Q: What are the starting sequences, and how does the binder sit?
Target, a heme-degrading domain-containing protein from Bacillota: MTAKELMKQCEAEEKELKFREFSSETALAVGMALIEEAKNRNNKICIDIAIAGRRLFHYSSDGNAVSNDIMIERKKKTAMHTGHSSLWAHYMLEDCGMNIKEKWALEPSEYAQVGGAFPIRLENCQTAIGTITCSGFNHEQDHSIIIDVCRKLKKENVL
Starting minibinder: SLEKRLSFAQSMLEEEQEQLSDLKAELAAVKAMLANAGSSGAIAKELREQIEQVKDNMAYIKQEIEKLKKKIKALKKEIAEEENQ

Modelled complex:
Amino acid sequence: MTAKELMKQCEAEEKELKFREFSSETALAVGMALIEEAKNRNNKICIDIAIAGRRLFHYSSDGNAVSNDIMIERKKKTAMHTGHSSLWAHYMLEDCGMNIKEKWALEPSEYAQVGGAFPIRLENCQTAIGTITCSGFNHEQDHSIIIDVCRKLKKENVL
Amino acid sequence: SLEKRLSFAQSMLEEEQEQLSDLKAELAAVKAMLANAGSSGAIAKELREQIEQVKDNMAYIKQEIEKLKKKIKALKKEIAEEENQ
């Protein structure tokens, strides 16, 4: 698939996975499901869930690397700036052949060019109000675990 | 275009190389903390696990760097071939 096609796939995921509401209880449910899924995949994980700049959930597996926590902050800043997943941002930059500084005047040390942050949108609202962010594995898997968990929870009527 | 794909791959390579450098510094720092903590106990176990995770992260980043180098080489060859038409 081309970078443009993969970018459109990320946009489709964002349209599919909107929330009826997003409270602290929602963040706890999503966070606990992400922890369980990481365990099922035999993987350590760092998780951050934030709404309007307020941290609702943060978790780091025992023995996780400090660099994974640092990566969380870079990824979520990209997602909030673009209003899209950080994986969308990765493919957008690849499609246009620019880095994040060239495209958006953002410092690479503070913003990530890789997947793992996903925008929280309420149904019938255009604006992203927060992020679900993961770090701990490759950036495509950091993105896909969020998608997989959110789809599962939506199918189970938890979300 | 090939030139856009090359430019992005080069920027990713630079970022991955910087992350590898940061991971090497992290490894040294965690090893120093372990030396100060002693050989036993819950904190020593935690620090040993962090060392192993940092090493795993480094191995992953090294693989990504090699993939990017090969991609960059292939893109440069493809661009050169188009210029020689």
């Amino acid at each position: 698939m081309t970078a443009k096609e993969l970018m459109k796939q990320c946009e489709a995921e964002e349209k599919e996975l909107k929330f009826r509401e997003f409270s602290s209880e929602t963040a706890l449910a999503v966070g606990m499901a992400l922890i369980e899924e990481a365990k099922n995949r035999n993987n350590k994980i760092c998780i951050d869930i934030a709404i309007a700049g307020r941290r609702l959930f943060h978790y780091s597996s025992d023995g996780n690397a400090v660099s994974n926590d640092i990566m969380i902050e870079r990824k979520k800043k990209t997602a909030m700036h673009t209003g899209h997943s950080s994986l969308w941002a990765h493919y957008m930059l690849e499609d246009c052949g620019m880095n994040i500084k060239e495209k958006w005047a953002l410092e690479p040390s503070e913003y990530a060019q890789v997947g793992g942050a996903f925008p929280i949108r309420l149904e019938n609202c255009q604006t992203a109000i927060g992020t679900i962010t993961c770090s701990g594995f490759n950036h495509e898997q950091d993105h896909s675990i969020i998608i997989d968990v959110c789809r599962k929870l939506k199918k189970e009527n938890v979300l | 275009s090939l030139e856009k794909r090359l430019s992005f791959a080069q920027s990713m390579l630079e970022e991955e190389q910087e992350q590898l450098s940061d991971l090497k510094a992290e490894l040294a720092a965690v090893k120093a903390m372990l030396a100060n903590a002693g050989s036993s106990g819950a904190i020593a176990k935690e620090l040993r696990e962090q060392i192993e995770q940092v090493k795993d992260n480094m191995a992953y980043i090294k693989q990504e760097i090699e993939k990017l180098k090969k991609k960059i080489k292939a893109l440069k060859k493809e661009i050169a071939e188009e210029e020689n038409q």

A: Every structure and outcome here is a computational estimate, not a measurement. The binder lays two helices against the target. On helix 1, F8 packs against target H90, L93 and E94, E15 pairs with target R74, and E26 hydrogen-bonds to target V66 and S67. Helix 2 runs past target G63 to A65 and reaches N138.

Q: Round 1 changes the binder's E to W at position 16 and M to R at 33. Neither has a steady target contact. What happens?

A: Predicted binding is improved, making this the running best. W16 packs against target V114 and H139, while R33 makes no lasting contact. The large ring probably buries unused surface, though neither replacement is tested alone.

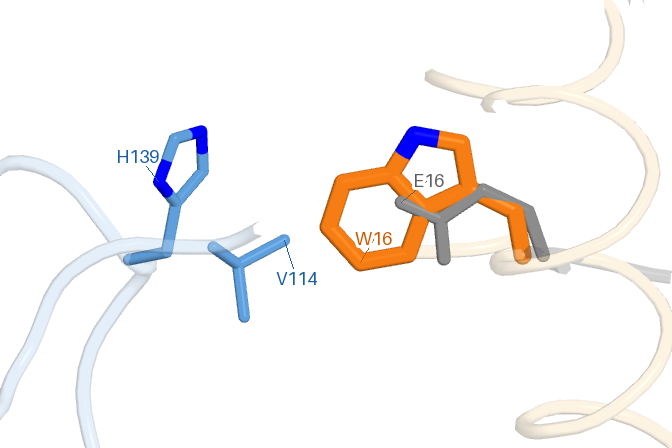
E to W at position 16 near target V114 and H139, with the old side chain gray, the new orange and target residues blue. These views use one predicted model apiece and draw its polar contacts as dashes; the discussion ignores those that don't recur across predictions.

Q: Round 2 has K to L at 4, E to P at 15 and L to I at 23. K4 rests on target C96 and G97, E15 pairs with R74, and L23 grazes S67.

A: Predicted binding is greatly reduced. L4 keeps only G97, I23 still grazes S67, and P15 loses the salt bridge. Proline may distort the helix, since binder M12 and W16 also lose contacts.

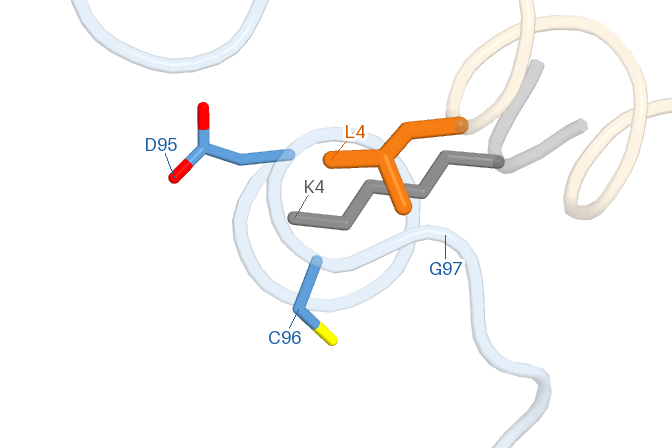
K to L at position 4, beside target D95, C96 and G97.

Q: What about F to Y at 8 and M to W at 12 in round 3? Both touch target H90, and F8 also L93 and E94.

A: The variant is far inferior by the score. Y8 shifts from H90 toward target G97 and M98, and W12 adds Q113 and V114. Binder S7 and S11 lose hydrogen bonds, so the extra bulk may displace the helix.

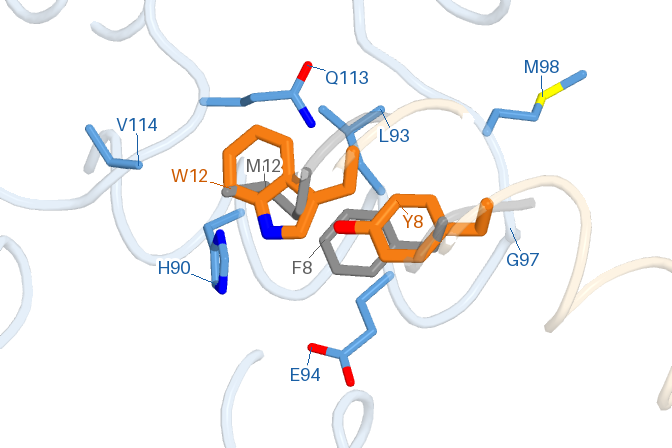
F to Y at 8 and M to W at 12, among target H90, L93, E94 and Q113.

Q: Round 4 takes F to M at 8, E to M at 18 and Q to A at 53. F8 has those same partners, E18 no steady one, and Q53 lies against target K44, N64 and A65.

A: Predicted binding is reduced. M18 reaches target P108 and S109, but M8 loses H90 and A53 loses K44. Losing the ring and shortening Q53 may outweigh the gain.

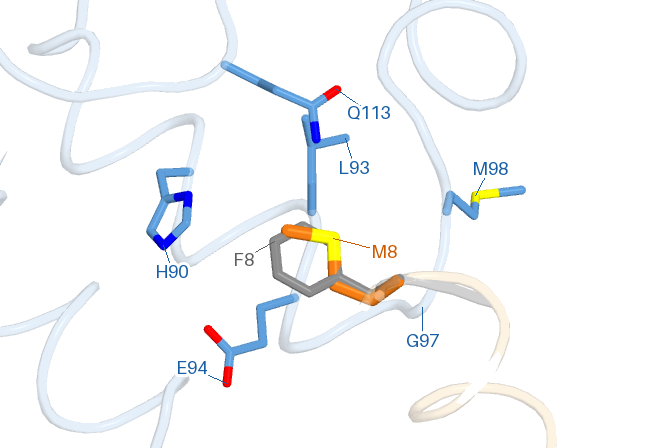
F to M at position 8, near target H90, L93 and E94.

Q: Round 5 brings E to D at 15, L to I at 23 and E to S at 46. E15 pairs with target R74, L23 brushes S67, and E46 hydrogen-bonds to the G63 backbone near the like-charged D62.

A: This is inferior by the score. D15 and I23 keep their partners, S46 disengages, and binder W16 loses its packing. The shorter acid might pull helix 1 out of place.

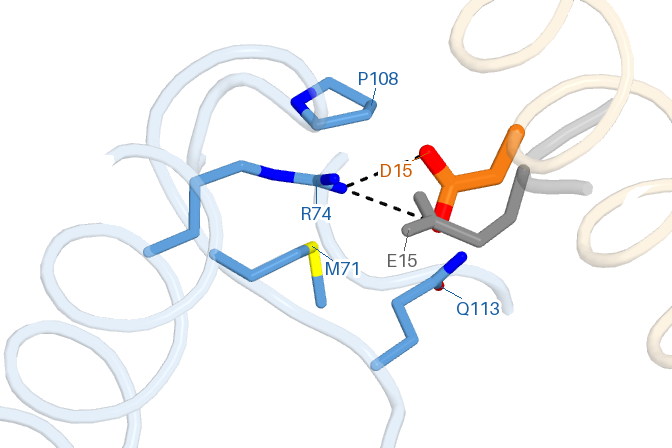
E to D at position 15, near target R74 and Q113.

Q: In round 6, it is K to Y at 4, F to L at 8 and Q to W at 50. These touch target C96 and G97, the H90 patch, and G63, respectively.

A: Predicted binding is sharply reduced. The model cannot place the binder reliably, so no contacts are available to explain why.

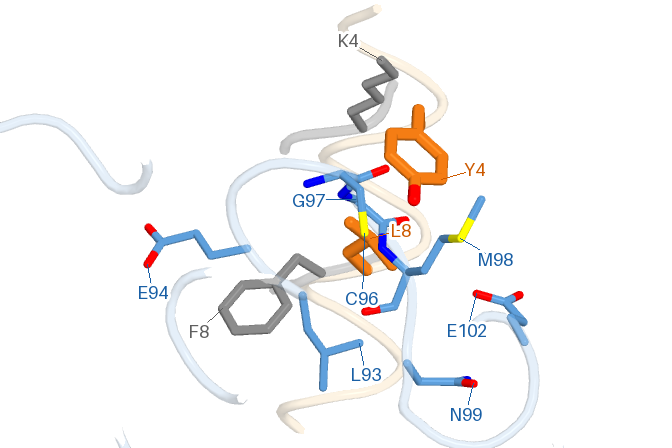
F to L at 8 and K to Y at 4, laid onto the earlier pose near target L93, E94 and G97.

Q: Round 7 pairs F to K at 8 with E to P at 46, residues that meet the target's H90 patch and G63 backbone.

A: It is far inferior by the score, with no trustworthy placement. A charge in a packing site and a proline within a helix are both plausible causes.

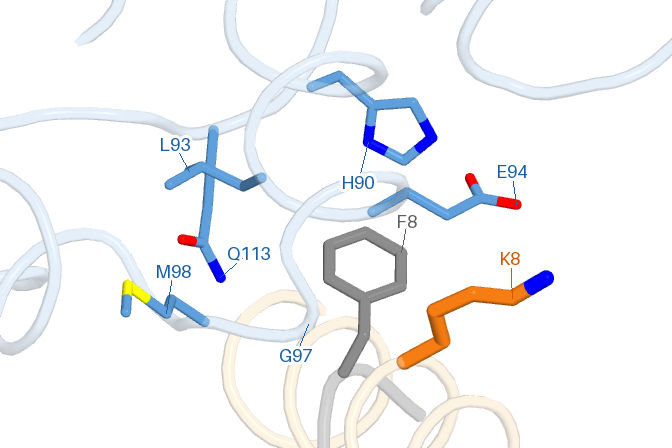
F to K at position 8, with target H90, L93 and E94.

Q: Round 8 is just S to H at 7. How does changing this hydrogen-bond partner of the target's G97 backbone go?

A: Predicted binding is improved, and H7 joins the running best. It both hydrogen-bonds to and packs against target E102. Its longer reach likely more than repays the contacts that binder K4 and S11 lose.

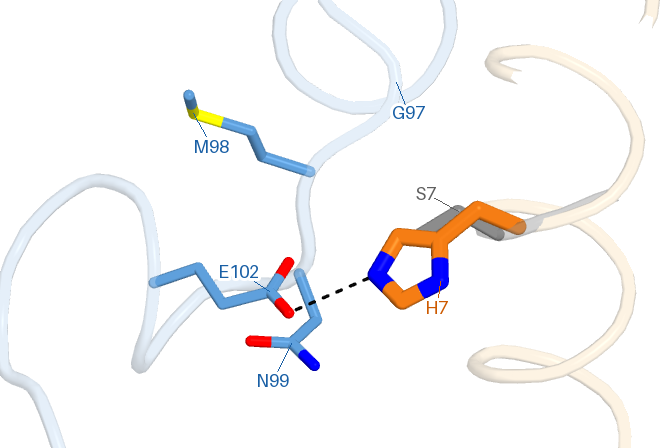
S to H at position 7, near target G97 and E102.

Q: And K to P at 4 in round 9? K4 now rests only on target G97.

A: Predicted binding is essentially unchanged, so K4 stays. P4 only skims target C96 and G97. The lysine's contact seems dispensable, and a helix tolerates proline best near its start.

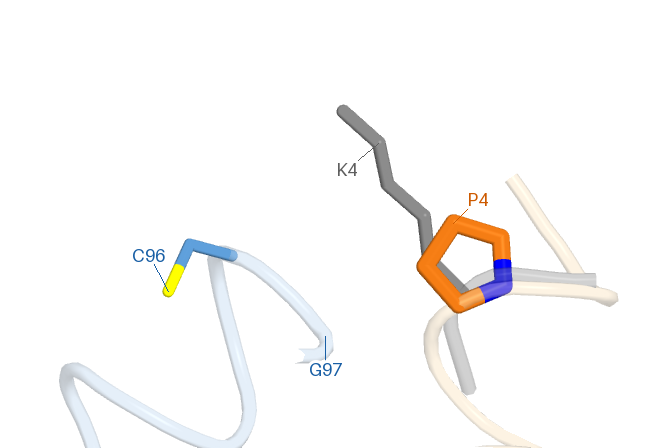
K to P at position 4, beside target C96 and G97.

Q: Round 10 tries Q to E at 19, Q to H at 50 and Y to S at 60. Q19 grazes target M71 and R74, Q50 packs and bonds with G63, and Y60 lies on N138 and bonds to the H139 backbone.

A: Predicted binding is reduced. E19 gains a salt bridge with R74, but H50 moves to target A65 and S60 hardly reaches N138. Helix 2 probably loses more than the new pair supplies.

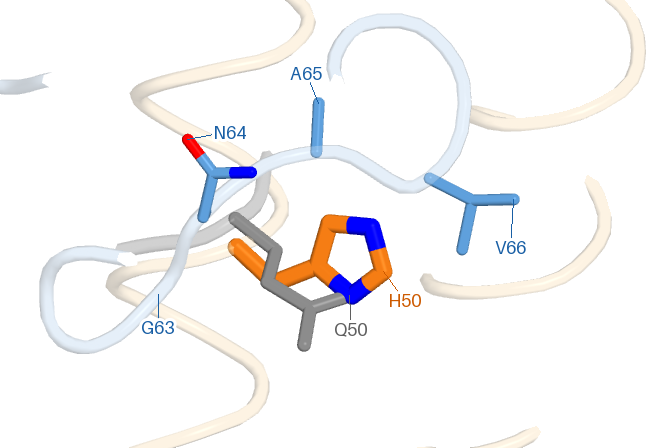
Q to H at position 50, along target G63 to V66.

Q: Round 11 makes E to T at 26 and Y to I at 60. E26 bonds to target V66 and S67, and Y60 meets N138 and H139.

A: The result is inferior by the score. T26 loses all steady contact, and I60 packs on target F137 and N138 without the hydrogen bond. Both seem too short to replace the polar links.

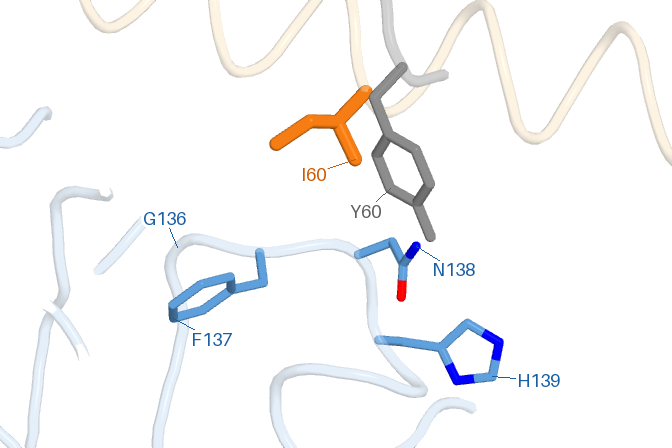
Y to I at position 60, near target F137, N138 and H139.

Q: Round 12 puts Q to Y at 19, where Q19 lightly touches target M71 and R74.

A: Predicted binding is about unchanged, and Q19 remains. Y19 packs on M71 while binder W16 loses target H139, perhaps an even trade.

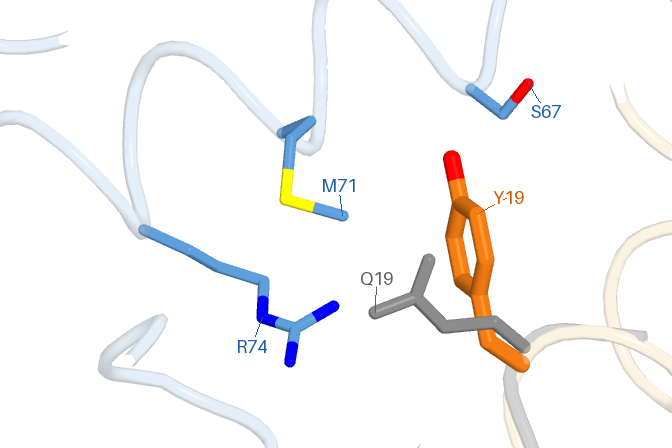
Q to Y at position 19, near target S67, M71 and R74.

Q: What of K to A at 67 in round 13? This binder lysine has no steady target partner.

A: The score is about level, and the replacement is not kept. A67 has no partner either, so the interface presumably loses nothing.

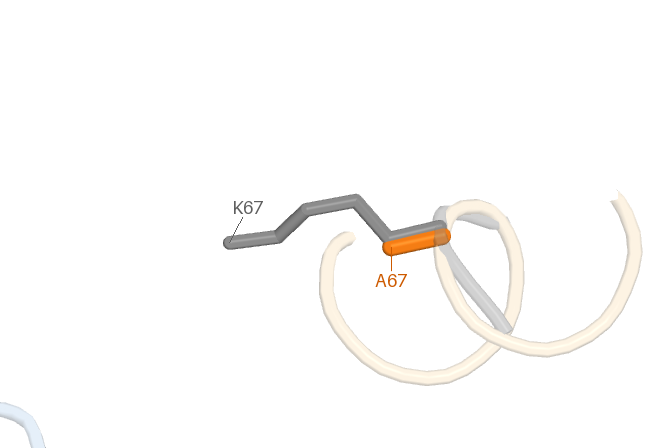
K to A at position 67, with no target residue close enough to draw.

Q: Round 14 combines H to V at 7, E to D at 46 and N to Y at 57. They hydrogen-bond to target E102, G63 and N68, respectively.

A: Predicted binding is roughly unchanged, so the running best stands. V7 trades E102 for target G97 and M98, D46 keeps its bond, and Y57 adds G136. Losses at binder W16, Q53 and Y60 may cancel the gains.

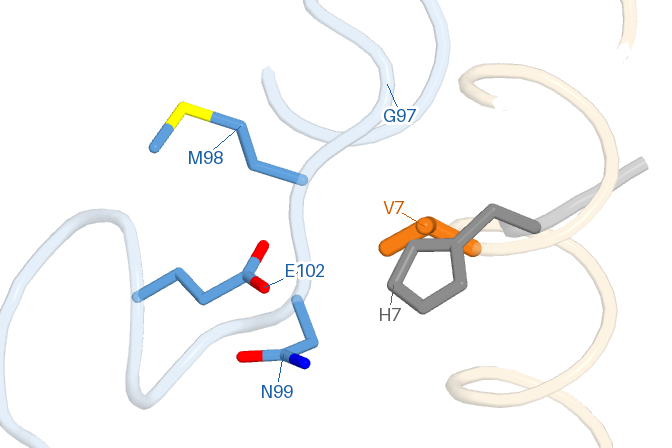
H to V at position 7, near target G97, M98 and E102.

Q: Round 15 has S to D at 1, E to F at 15 and S to G at 39. E15 pairs with target R74, and the two loop serines have no steady contact.

A: This is superior by the score, and all three carry forward. F15 packs against target A112 and V114, and binder Q19 settles on M71. D1 and G39 stay clear of the target, so nonpolar packing in place of the salt bridge is the likeliest reason, though it is not isolated.

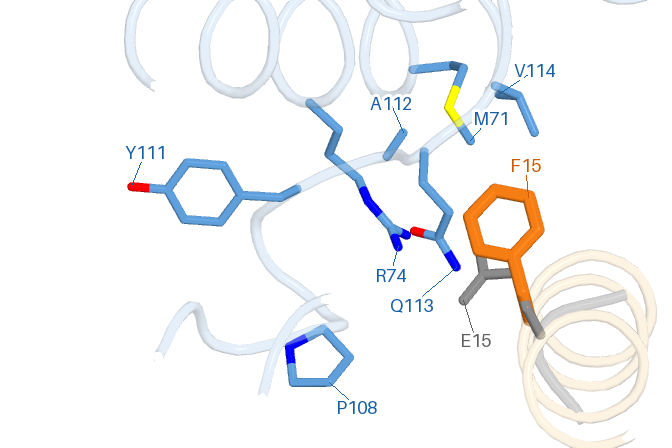
E to F at position 15, near target R74, A112 and V114.

Q: Round 16 tries E to K at 49, Q to I at 53 and N to L at 57. E49 pairs with target K44, Q53 lies on K44, N64 and A65, and N57 bonds to N68.

A: Predicted binding is largely unchanged, and none is kept. K49 disengages, I53 packs along target G63 to A65, and L57 meets F137. Added nonpolar contact may offset the lost polar links.

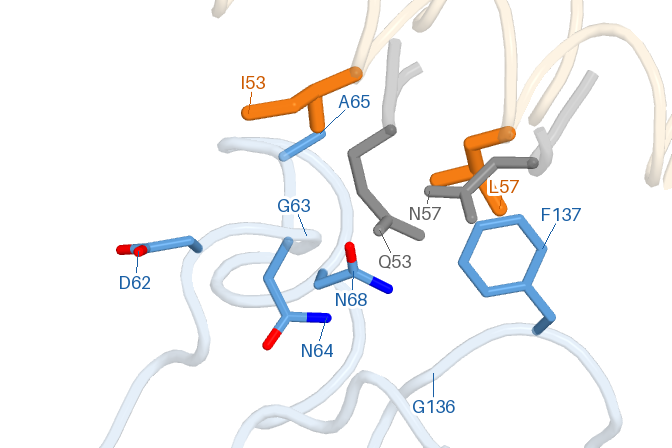
Q to I at 53 and N to L at 57, near target G63 to A65, N68 and F137.

Q: Which design is best overall?

A: The one from round 15, far superior to the start by the score, with a confidently predicted interface. It carries D1, H7, F15, W16, R33 and G39, and its E18 now pairs with target R74.
Final sequence: DLEKRLHFAQSMLEFWQEQLSDLKAELAAVKARLANAGGSGAIAKELREQIEQVKDNMAYIKQEIEKLKKKIKALKKEIAEEENQ

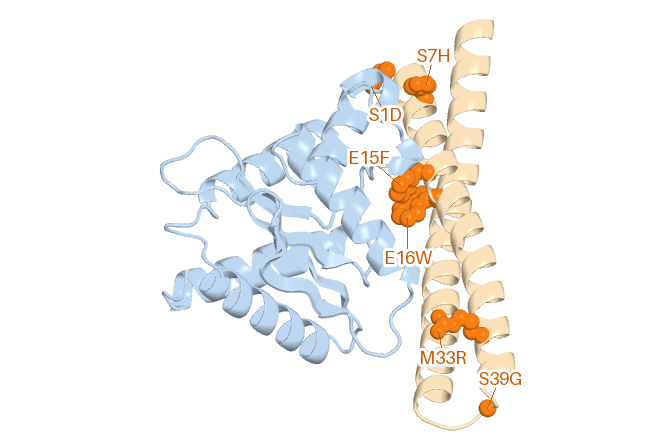
The final complex, with the target pale blue, the binder pale orange and side chains that differ from the start as orange spheres.

Q: What does this target want from a binder?

A: The predictions favor a large nonpolar face on helix 1: F8 and M12 against the target's H90 patch, and aromatic rings at 15 and 16 around target V114. Histidine at 7 suits target E102. They also favor retaining the polar reach of E26 to target V66 and S67, of E46 and Q50 to G63, and of Y60 to H139. Binder positions 4, 19 and 67 appear more forgiving.

The predictions disfavor mid-helix prolines, shorter side chains at 26 or 60, and replacing F8. Every round that changes F8 has reduced predicted binding, although each includes other replacements, so that warning is an inference.